The surface this binder covers is an exposed face of β-strands, edged by loops, on the immunity protein Imm1 from Micromonospora. Greasy and aromatic side chains lie in the middle of it, acidic groups are scattered among and around them, and several stretches of backbone are open to hydrogen bonding.

Target, Imm1: MDVAWIATDPGSGDLASTETRSDVDGFMSRLQHLLSAGEGYTEVRRVEADYPLLTFSFRGGYAVMHLFESPDDCRLLPGDGGLPATKTVEVPVLGDDCTFSGDFVSSVTKATAAIAAFIDGAPAERLGEWVRL

Binder, the 80-residue starting minibinder: MKKPIDFDVELVRSLMEEGRTKELTEKAKEIRDNLEESQLPEYEKFKDELREEIKKVKDEKLRKAMFIIGGSFVSLVPAR

Co-folded model of the target and the binder:
């Protein structure tokens, strides 16, 4: 099954200007390179439609995810409980750092599992109880 | 009298559009630290107005960025 995605470059941190289309293994290989680099940002969708589009931002072991159901429907995934709300993390978003409360931070392991389920076709509600923005 | 919170939609929209995320974080923390229960309806209206302003942005890449940055803002201000 084919996916379309953009991602930051693991070395430079620069966000690609155009989408890449690949099989799932191609995307997961790029994701592993980002994880090895310690931080990154990526957007992924299945090629059949422009939406839903899943975004994944991380630094170290901490991840933040959004889901666009449409151009005007953006949702934020609540955290997995690993950090208290009083803690904040900064993660790359489209090449710039953004600060999020720990209430909306998941472990990279849990986020990666959610990404895999998403590209395998899992519906949004299976991934979590998204907060609409 | 407590320090009044200024729900300035234009300022926050501008900060999001320009990617001034550190200033946006400072504003979110100000609201978080000073928001009284009596102001919750006004804060909800502020968020609704901000969403409507973001929806007007025609550039899809910019609109997407502004929504994600808005998520940062919302994450820092517990509304409940």
């Amino acid at each position: 099954m084919d996916v379309a995605w953009i991602a930051t470059d693991p070395g430079s941190g620069d966000l690609a200007s155009t989408e890449t289309r690949s099989d799932v293994d191609g995307f997961m290989s790029r994701l592993q390179h980002l994880l090895s680099a310690g931080e990154g940002y990526t957007e992924v969708r299945r090629v059949e439609a422009d939406y839903p589009l899943l975004t994944f931002s991380f630094r170290g072991g901490y991840a933040v995810m959004h889901l666009f159901e449409s151009p005007d429907d953006c949702r934020l995934l609540p955290g997995d409980g690993g950090l208290p709300a009083t803690k904040t993390v900064e993660v790359p978003v489209l090449g710039d750092d953004c600060t999020f409360s720990g209430d909306f931070v998941s472990s990279v392991t849990k986020a990666t599992a959610a990404i895999a389920a998403f590209i395998d076709g899992a519906p949004a509600e299976r991934l979590g109880e998204w907060v609409r923005l | 009298m407590k320090k009044p919170i200024d729900f300035d939609v234009e300022l926050v929209r501008s900060l999001m559009e320009e990617g001034r995320t550190k200033e946006l974080t400072e504003k979110a923390k100000e609201i978080r630290d000073n928001l009284e229960e009596s102001q919750l309806p006004e804060y909800e209206k502020f968020k609704d107005e901000l969403r409507e302003e973001i929806k007007k942005v025609k550039d899809e890449k910019l609109r997407k960025a502004m929504f994600i940055i808005g998520g940062s803002f919302v994450s820092l201000v517990p509304a409940r």

On the target, Leu53, Phe68, Cys74, Leu76, Val93 and Phe100 supply much of the nonpolar surface, while Glu43, Asp72, Glu90, Asp96 and Asp97 supply negative charge. The binder lays its fourth helix across this face, with helices 2 and 3 adding contacts at the sides. Everything reported here was computed, structures and outcomes alike: a model's estimate of the interface, not a laboratory assay, settled each comparison. Each design was compared with the parent sequence, meaning the best design so far.

### Design 1: T21H + G71I

In the starting binder, Thr21 on helix 2 hydrogen-bonded to the backbone of the target's Asp97 and packed against Cys98. Gly71 on helix 4 made only loose contact with the target's His66, Leu76, Phe100 and Leu133. The pair of edits was expected to reduce affinity greatly, so the parent sequence was kept. His21 lost the hydrogen bond and rested on Asp96 and Cys98; Ile71 packed on Leu76 and Leu133. The binder's Arg63 also lost its hydrogen bond to the backbone of Pro71. Bulk in place of glycine may have crowded the helix, but the two edits cannot be separated.

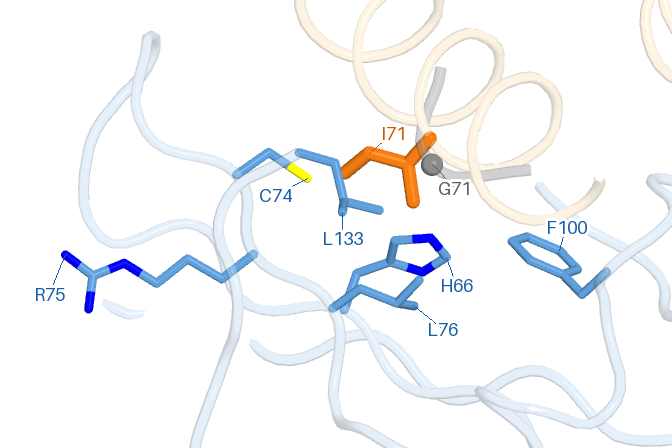
The G71I edit, with the old side chain in gray, the new one in orange and target residues, including His66, Leu76, Phe100 and Leu133, in blue. Throughout, dashed lines are the polar contacts of just the one model drawn; the text goes by what most predictions agree on, which may be fewer bonds.

### Design 2: K55Y + F67I + S72W

Lys55 on helix 3 packed on the target's Asp72. On helix 4, Phe67 lay against Phe68, Asp72 and Cys74, and Ser72 hydrogen-bonded to the backbone of Thr99 while touching Phe100. With all three replaced, the modelled interface deteriorated severely, and the parent sequence stood. Tyr55 still reached Asp72, Ile67 lost contact with it, and Trp72 kept Phe100 but not the hydrogen bond. The whole pose shifted, and hydrogen bonds from the binder's Glu60, Arg63 and Ser75 disappeared. A large indole where a small hydroxyl had sat may have forced the move, though any of the edits could have contributed.

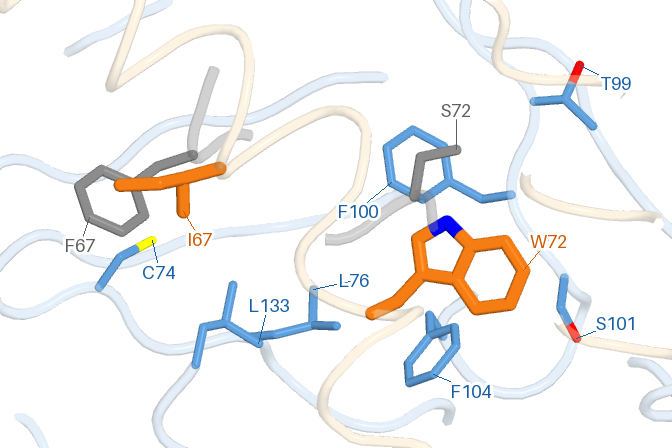
The F67I and S72W edits near the target's Cys74, Leu76, Thr99 and Phe100.

### Design 3: T25S

Thr25, on helix 2, packed against the target's Thr99. Serine keeps the hydroxyl but drops a methyl group. This single edit brought a predicted loss of affinity, plain rather than drastic, and the parent sequence was unchanged. Ser25 made only slight contact with Thr99. The missing methyl is the likely reason, since it was the one thing removed.

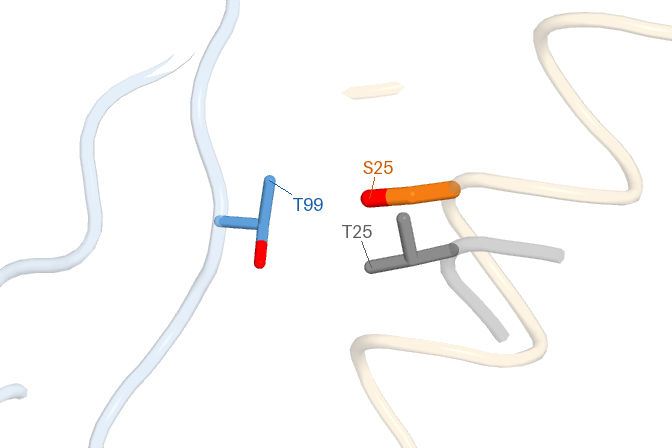
The T25S edit beside the target's Thr99.

### Design 4: K64Y

Lys64, on helix 4, formed a salt bridge with the target's Glu43 and packed its chain along Glu43 and Phe68. Tyrosine was put in its place. The edit was expected to reduce affinity by a large margin, and lysine stayed in the parent sequence. Tyr64 found partners of its own, a hydrogen bond to Tyr51 and packing on Leu53 and Phe68, but it carries no positive charge. Leaving Glu43 without its ionic partner probably outweighed those gains.

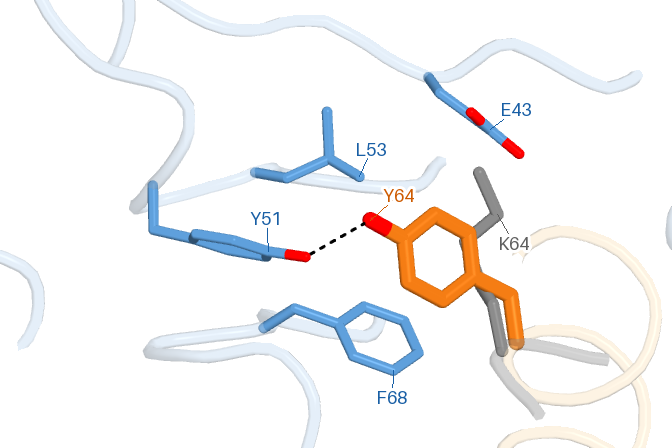
The K64Y edit among the target's Glu43, Tyr51, Leu53 and Phe68.

### Design 5: F67V + G71L

Phe67 again started from its contacts with the target's Phe68, Asp72 and Cys74, and Gly71 from its loose approach to His66, Leu76, Phe100 and Leu133. Together the edits gave a predicted loss, clear but not extreme, and neither was carried forward. Val67 kept Phe68 and Cys74 but not Asp72. Leu71 packed on Leu133, while the binder's Arg51 lost its own packing there and Arg63 lost its hydrogen bond to the Pro71 backbone. Leucine may simply have displaced one contact with another; the share owed to valine is unknown.

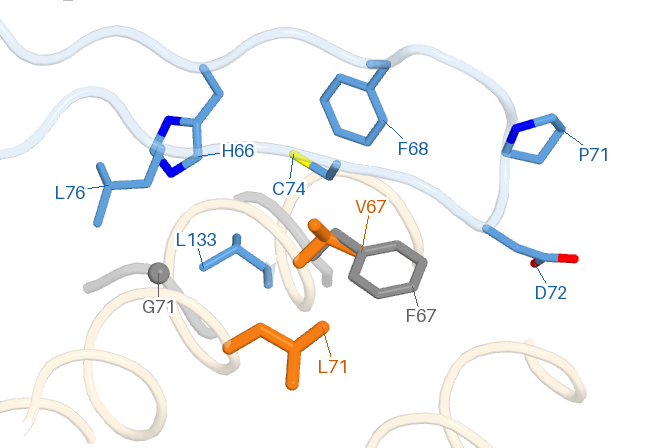
The F67V and G71L edits, with the target's Phe68, Asp72, Cys74 and Leu133 among the residues drawn.

### Design 6: K64I + F67I + S72H

Three helix 4 positions changed at once: Lys64, with its salt bridge to the target's Glu43; Phe67, on Phe68, Asp72 and Cys74; and Ser72, bonded to the Thr99 backbone and touching Phe100. The modelled interface deteriorated badly, and the parent sequence remained in place. The prediction did not settle on a reliable placement for the binder, so the new contacts cannot be read. Isoleucine at 64 does remove the charge facing Glu43, which may have hurt, but nothing here isolates it.

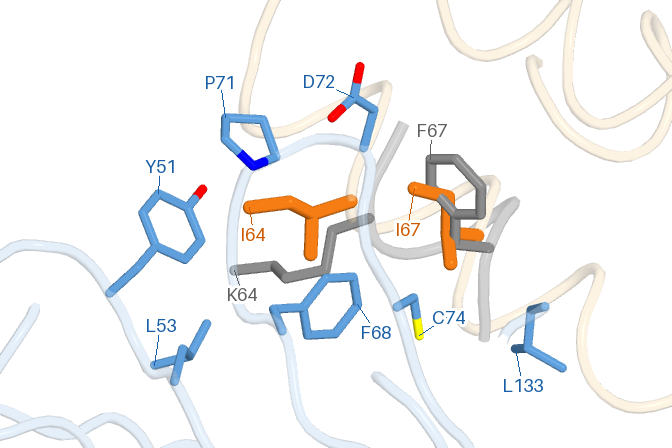
The K64I and F67I edits near the target's Tyr51, Leu53, Phe68 and Asp72.

### Design 7: E60L + G71S

Glu60, at the start of helix 4, hydrogen-bonded to the target's Tyr51. Gly71 still had only its loose contacts. This pair was expected to enhance affinity, and both edits entered the parent sequence. Leu60 did no more than graze Pro71, so the Tyr51 bond was given up. Ser71 hydrogen-bonded to His66 and packed on Leu133. Two older contacts vanished: Arg63 to the Pro71 backbone, and the binder's Val74 to Leu133. A small polar side chain suits a tight spot beside a histidine, which may explain part of the gain; removing a negative charge from a largely acidic surface may explain the rest.

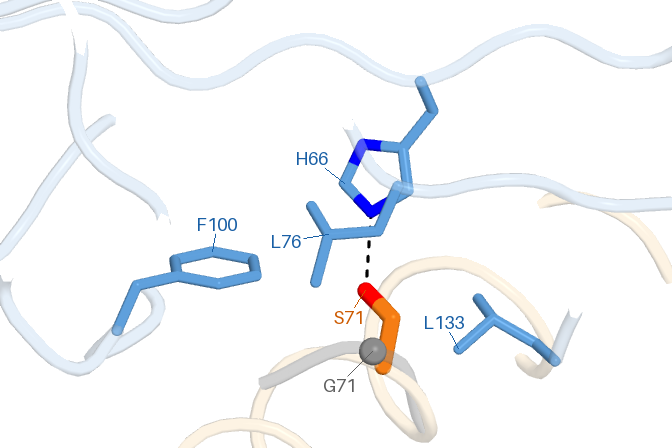
The G71S edit beside the target's His66, Leu76, Phe100 and Leu133.

### Design 8: V74I + S75V

In the new parent sequence Val74 had no lasting contact with the target, while Ser75 hydrogen-bonded to the backbone of Ser101 and packed on Phe104. Changing both was expected to reduce affinity, so neither was kept. Ile74 packed on Leu133, and Val75 touched the target's Leu76, Phe104, Val131 and Leu133. The cost was polar: the Ser101 bond went, and the binder's Ser72 lost its contacts with Thr99 and Phe100. Extra nonpolar contact seems not to have repaid the lost hydrogen bonds, though the edits were not tested apart.

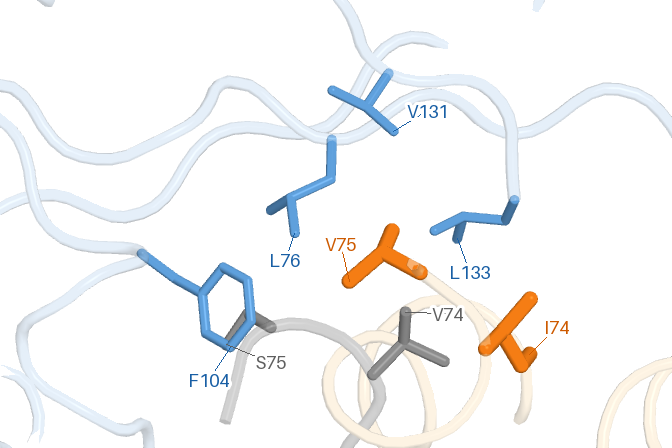
The V74I and S75V edits near the target's Leu76, Phe104, Val131 and Leu133, with the old binder laid onto the new pose.

### Design 9: K61R

Lys61, on the first turns of helix 4, had no steady partner on the target. Arginine has the same charge and a longer reach. The predicted affinity was essentially unchanged, and the parent sequence kept its lysine. Arg61 came only loosely near Ile6, Leu15, Ala16 and Ser17 of the target, contacts probably too weak to matter by themselves.

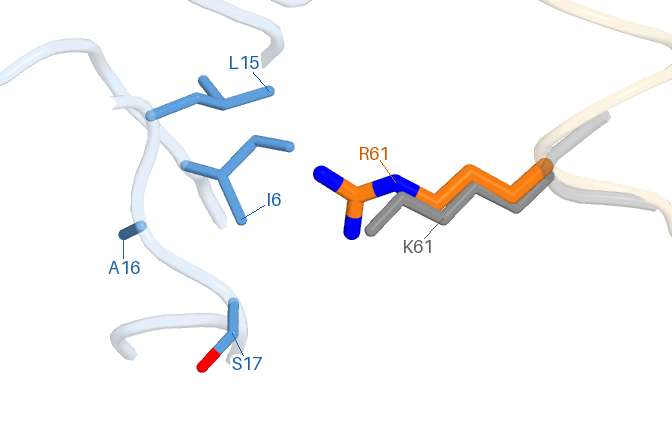
The K61R edit near the target's Ile6, Leu15, Ala16 and Ser17.

### Design 10: K64R

Lys64 still paired with the target's Glu43 and packed on Phe68. Exchanging it for arginine left the modelled interface about where it was, so the edit was not carried forward. Arg64 kept the salt bridge and added packing on Leu53. Around it, the binder's Ala65 and Ile68 gained contacts with Leu94 and Thr55, while Arg51 lost its packing on Leu133. Like charge replaced like, which fits the small effect.

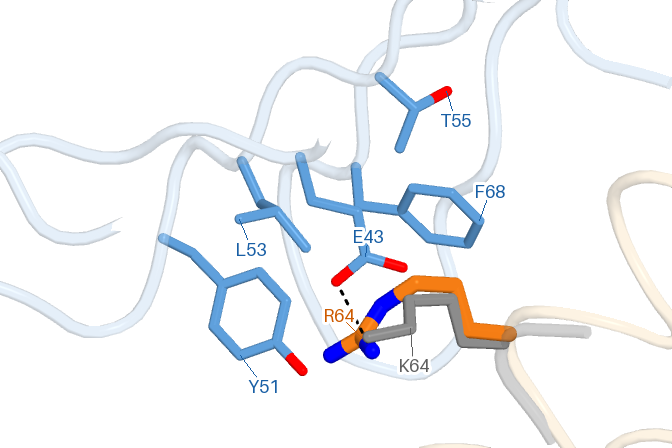
The K64R edit among the target's Glu43, Leu53, Thr55 and Phe68.

### Design 11: K61R + K64R + A65K

Here the two arginines came together with a new lysine. Beforehand, Lys61 touched nothing steadily, Lys64 held the target's Glu43, and Ala65 only brushed Leu94. The modelled interface improved, and all three edits joined the parent sequence. Arg61 now hydrogen-bonded to the backbones of Ala16 and Ser17, Arg64 paired with Glu43, and Lys65 formed a salt bridge with Asp96 and a hydrogen bond to the backbone of Leu94. Added positive charge beside acidic residues is a likely cause. Each arginine alone had made no clear difference, so the lysine, or the combination, may matter most; A65K was not tried alone.

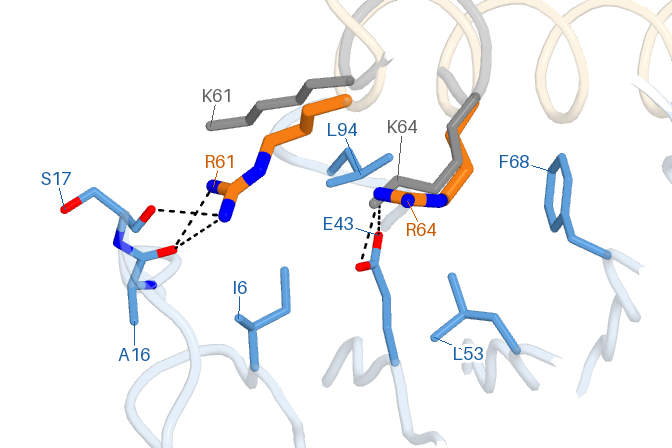
The K61R and K64R edits near the target's Ala16, Ser17, Glu43 and Leu94.

### Design 12: K65V + I69D + S72L

Lys65 now held Asp96 and the Leu94 backbone, Ile69 lay lightly against the target's Cys98, and Ser72 bonded to the Thr99 backbone and touched Phe100. Replacing all three brought a large predicted loss, and the parent sequence was retained. None of the new side chains kept a steady contact; the pose shifted, and Arg61 lost its hold on Ala16 and Ser17. Valine removed a useful positive charge and aspartate added a negative one near an acidic surface, a plausible but unseparated cause.

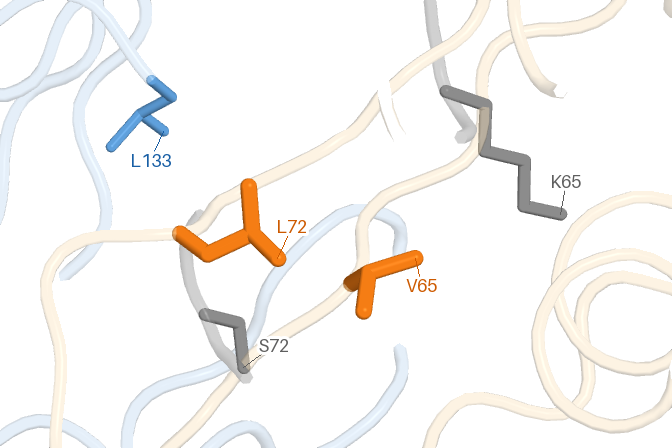
The K65V and S72L edits with the target's Leu133, the old binder laid onto the new pose.

### Design 13: T25S

The threonine-to-serine edit on helix 2 was tried again in the changed background, where Thr25 still packed on the target's Thr99. Once more it was expected to reduce affinity, by a plain margin, and threonine remained. Ser25 made only faint contacts with Thr88, Thr99, Phe100 and Ser101. Nearby, Thr21 exchanged its Asp97 backbone bond for one to Thr99, and Lys65 and Ser72 each lost a hydrogen bond to the target's backbone. The smaller side chain probably anchored helix 2 less well.

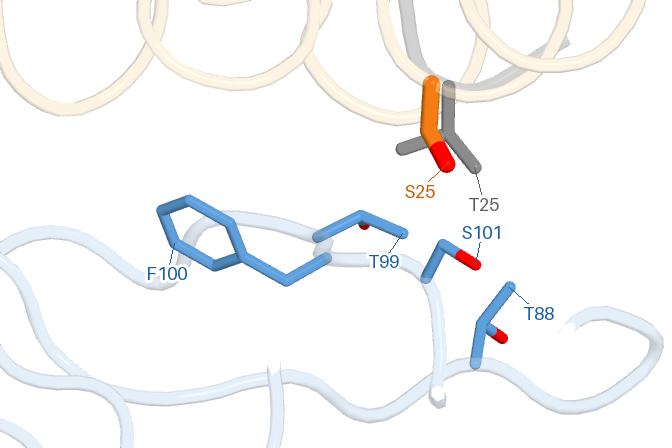
The T25S edit near the target's Thr88, Thr99, Phe100 and Ser101, with the old binder laid onto the new pose.

### Design 14: R80A

Arg80 is the binder's last residue, in a loop, with no steady contact to the target. Trimming it to alanine nevertheless gave a predicted loss, and arginine was kept. Ala80 touched nothing either. Elsewhere Thr21 moved its hydrogen bond from Asp97 to Thr99, Arg61 lost its packing on Ser17, and Lys65 lost its bond to the Leu94 backbone. The contacts do not explain why a distant edit should do this; losing a positive charge near an acidic target is only a possibility.

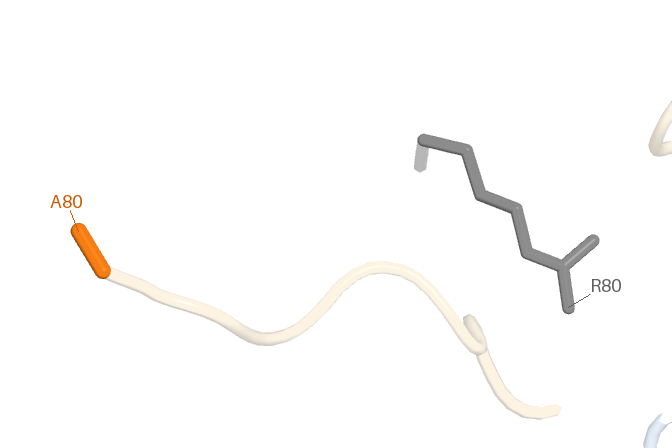
The R80A edit, with no target residue close enough to be drawn and the old binder laid onto the new pose.

### Design 15: K22R

Lys22, on helix 2, formed a salt bridge with the target's Glu90. Arginine preserved the charge, and the predicted affinity barely moved, leaving the parent sequence as it was. Arg22 showed no steady contact in the model, so the salt bridge itself was lost. Its contribution may have been small, or the retained charge may have been enough.

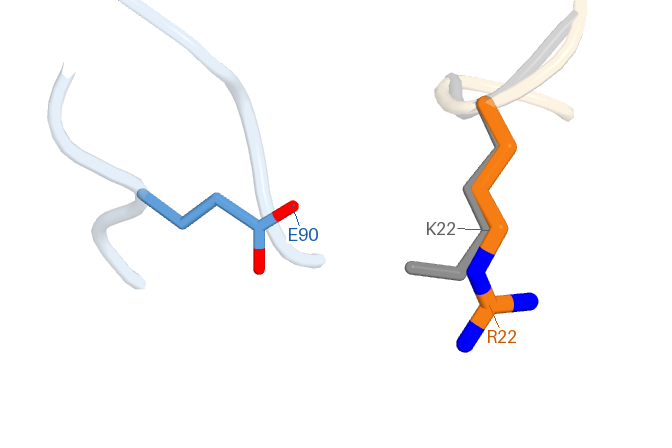
The K22R edit beside the target's Glu90.

### Design 16: R61L + F67N

Arg61 hydrogen-bonded to the backbones of the target's Ala16 and Ser17 and packed on Ser17 and Leu94. Phe67 sat on Phe68, Asp72 and Cys74. Despite the size of both changes, no clear difference in affinity was predicted, and neither edit was adopted. Leu61 kept only Leu94. Asn67 held Phe68 and Cys74 and gained a hydrogen bond to the Pro71 backbone, while the binder's Leu76 picked up Phe100. New contacts may have balanced lost ones, or one edit may have masked the other.

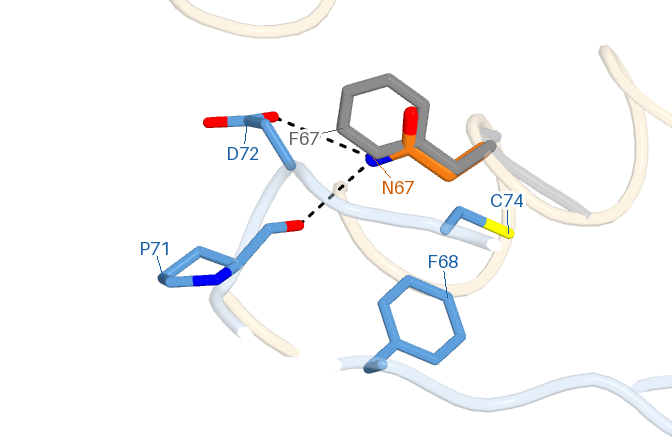
The F67N edit near the target's Phe68, Pro71, Asp72 and Cys74.

### Design 17: R64Y

Arg64 paired with the target's Glu43 and packed on Leu53 and Phe68. Tyrosine returned to this position, now in a different background. This time the modelled interface held steady, and arginine stayed in the parent sequence. Tyr64 hydrogen-bonded to Tyr51 and packed on Tyr51, Leu53 and Phe68. Arg61 let go of Ala16 and Ser17 and formed a salt bridge with Glu43 instead. That substitute charge, absent when tyrosine was first tried, may be why the loss did not recur.

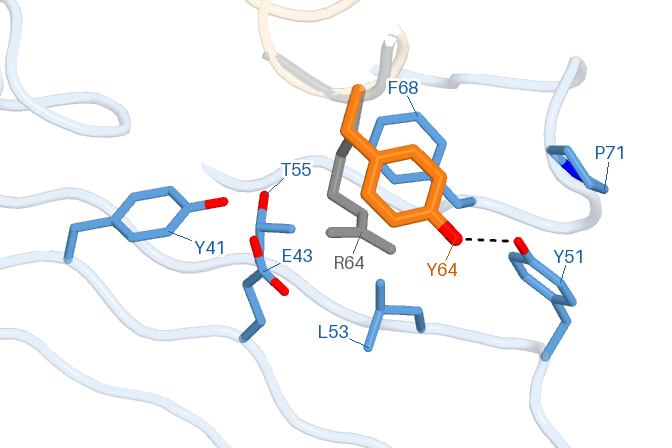
The R64Y edit among the target's Glu43, Tyr51, Leu53 and Phe68.

### Design 18: G70L

Gly70, on helix 4, made no steady contact with the target. Replacing it with leucine was expected to enhance affinity, and the edit was taken into the parent sequence. Leu70 touched no target residue either; the only new contact was the neighbouring Ser71 packing on His66. The contacts therefore explain little. Leucine favors a helix more than glycine does, so a steadier helix 4 is a reasonable guess.

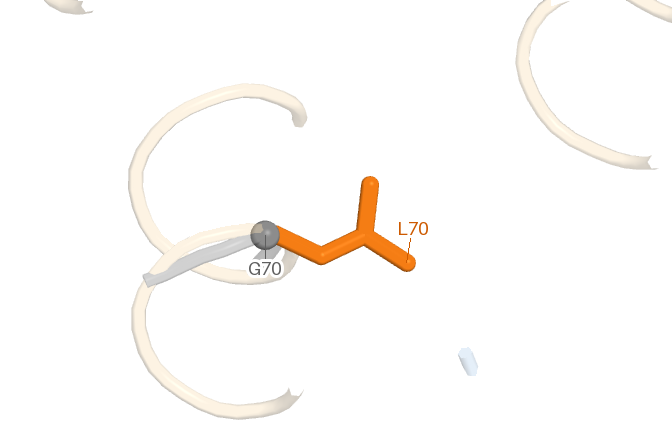
The G70L edit, with no target residue close enough to be drawn.

### What this surface asks of a binder

Design 18 was the overall best, with a large predicted gain over the starting binder. It carried E60L, K61R, K64R, A65K, G70L and G71S.

Final binder: MKKPIDFDVELVRSLMEEGRTKELTEKAKEIRDNLEESQLPEYEKFKDELREEIKKVKDLRLRRKMFIILSSFVSLVPAR

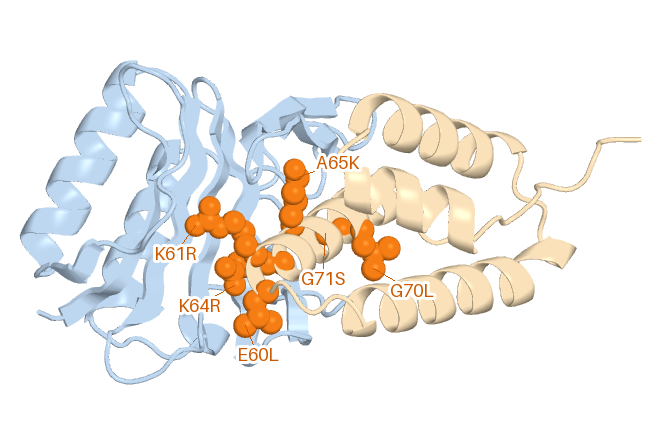
The whole final complex, with the target in pale blue, the binder in pale orange and the side chains that differ from the start shown as orange spheres.

The predictions favor a fourth helix that combines positive charge at its start with small polar groups further along. Position 64 should answer Glu43: lysine and arginine served equally well, and tyrosine was tolerated only when Arg61 could take over the charge. Lysine at 65 suits Asp96 and the Leu94 backbone, though its benefit was seen only alongside two arginines. Arginine at 61 appears useful but replaceable.

Position 71 favors a small polar side chain such as serine, near His66; the designs with isoleucine or leucine there did worse, always with a second edit present. Ser72 and Ser75 reach the target's backbone at Thr99 and Ser101. Every design that replaced either one lost ground, but never as a single edit, so keeping them is prudent rather than proven. Phe67 covers Phe68 and Cys74; designs with isoleucine or valine there fared worse, yet asparagine passed without clear harm beside another edit, so an aromatic ring is not shown to be essential.

On helix 2, threonine at 25 is the firmest lesson, since serine alone cost predicted affinity in two backgrounds. At 22, either basic residue was accepted. Two positions away from the interface also counted: leucine at 70 helped and alanine at 80 hurt, for reasons the contacts leave open.

What to avoid, on these predictions, is stripping positive charge that faces the acidic residues, forcing bulk into the small positions of helix 4, and trading backbone hydrogen bonds for more greasy contact.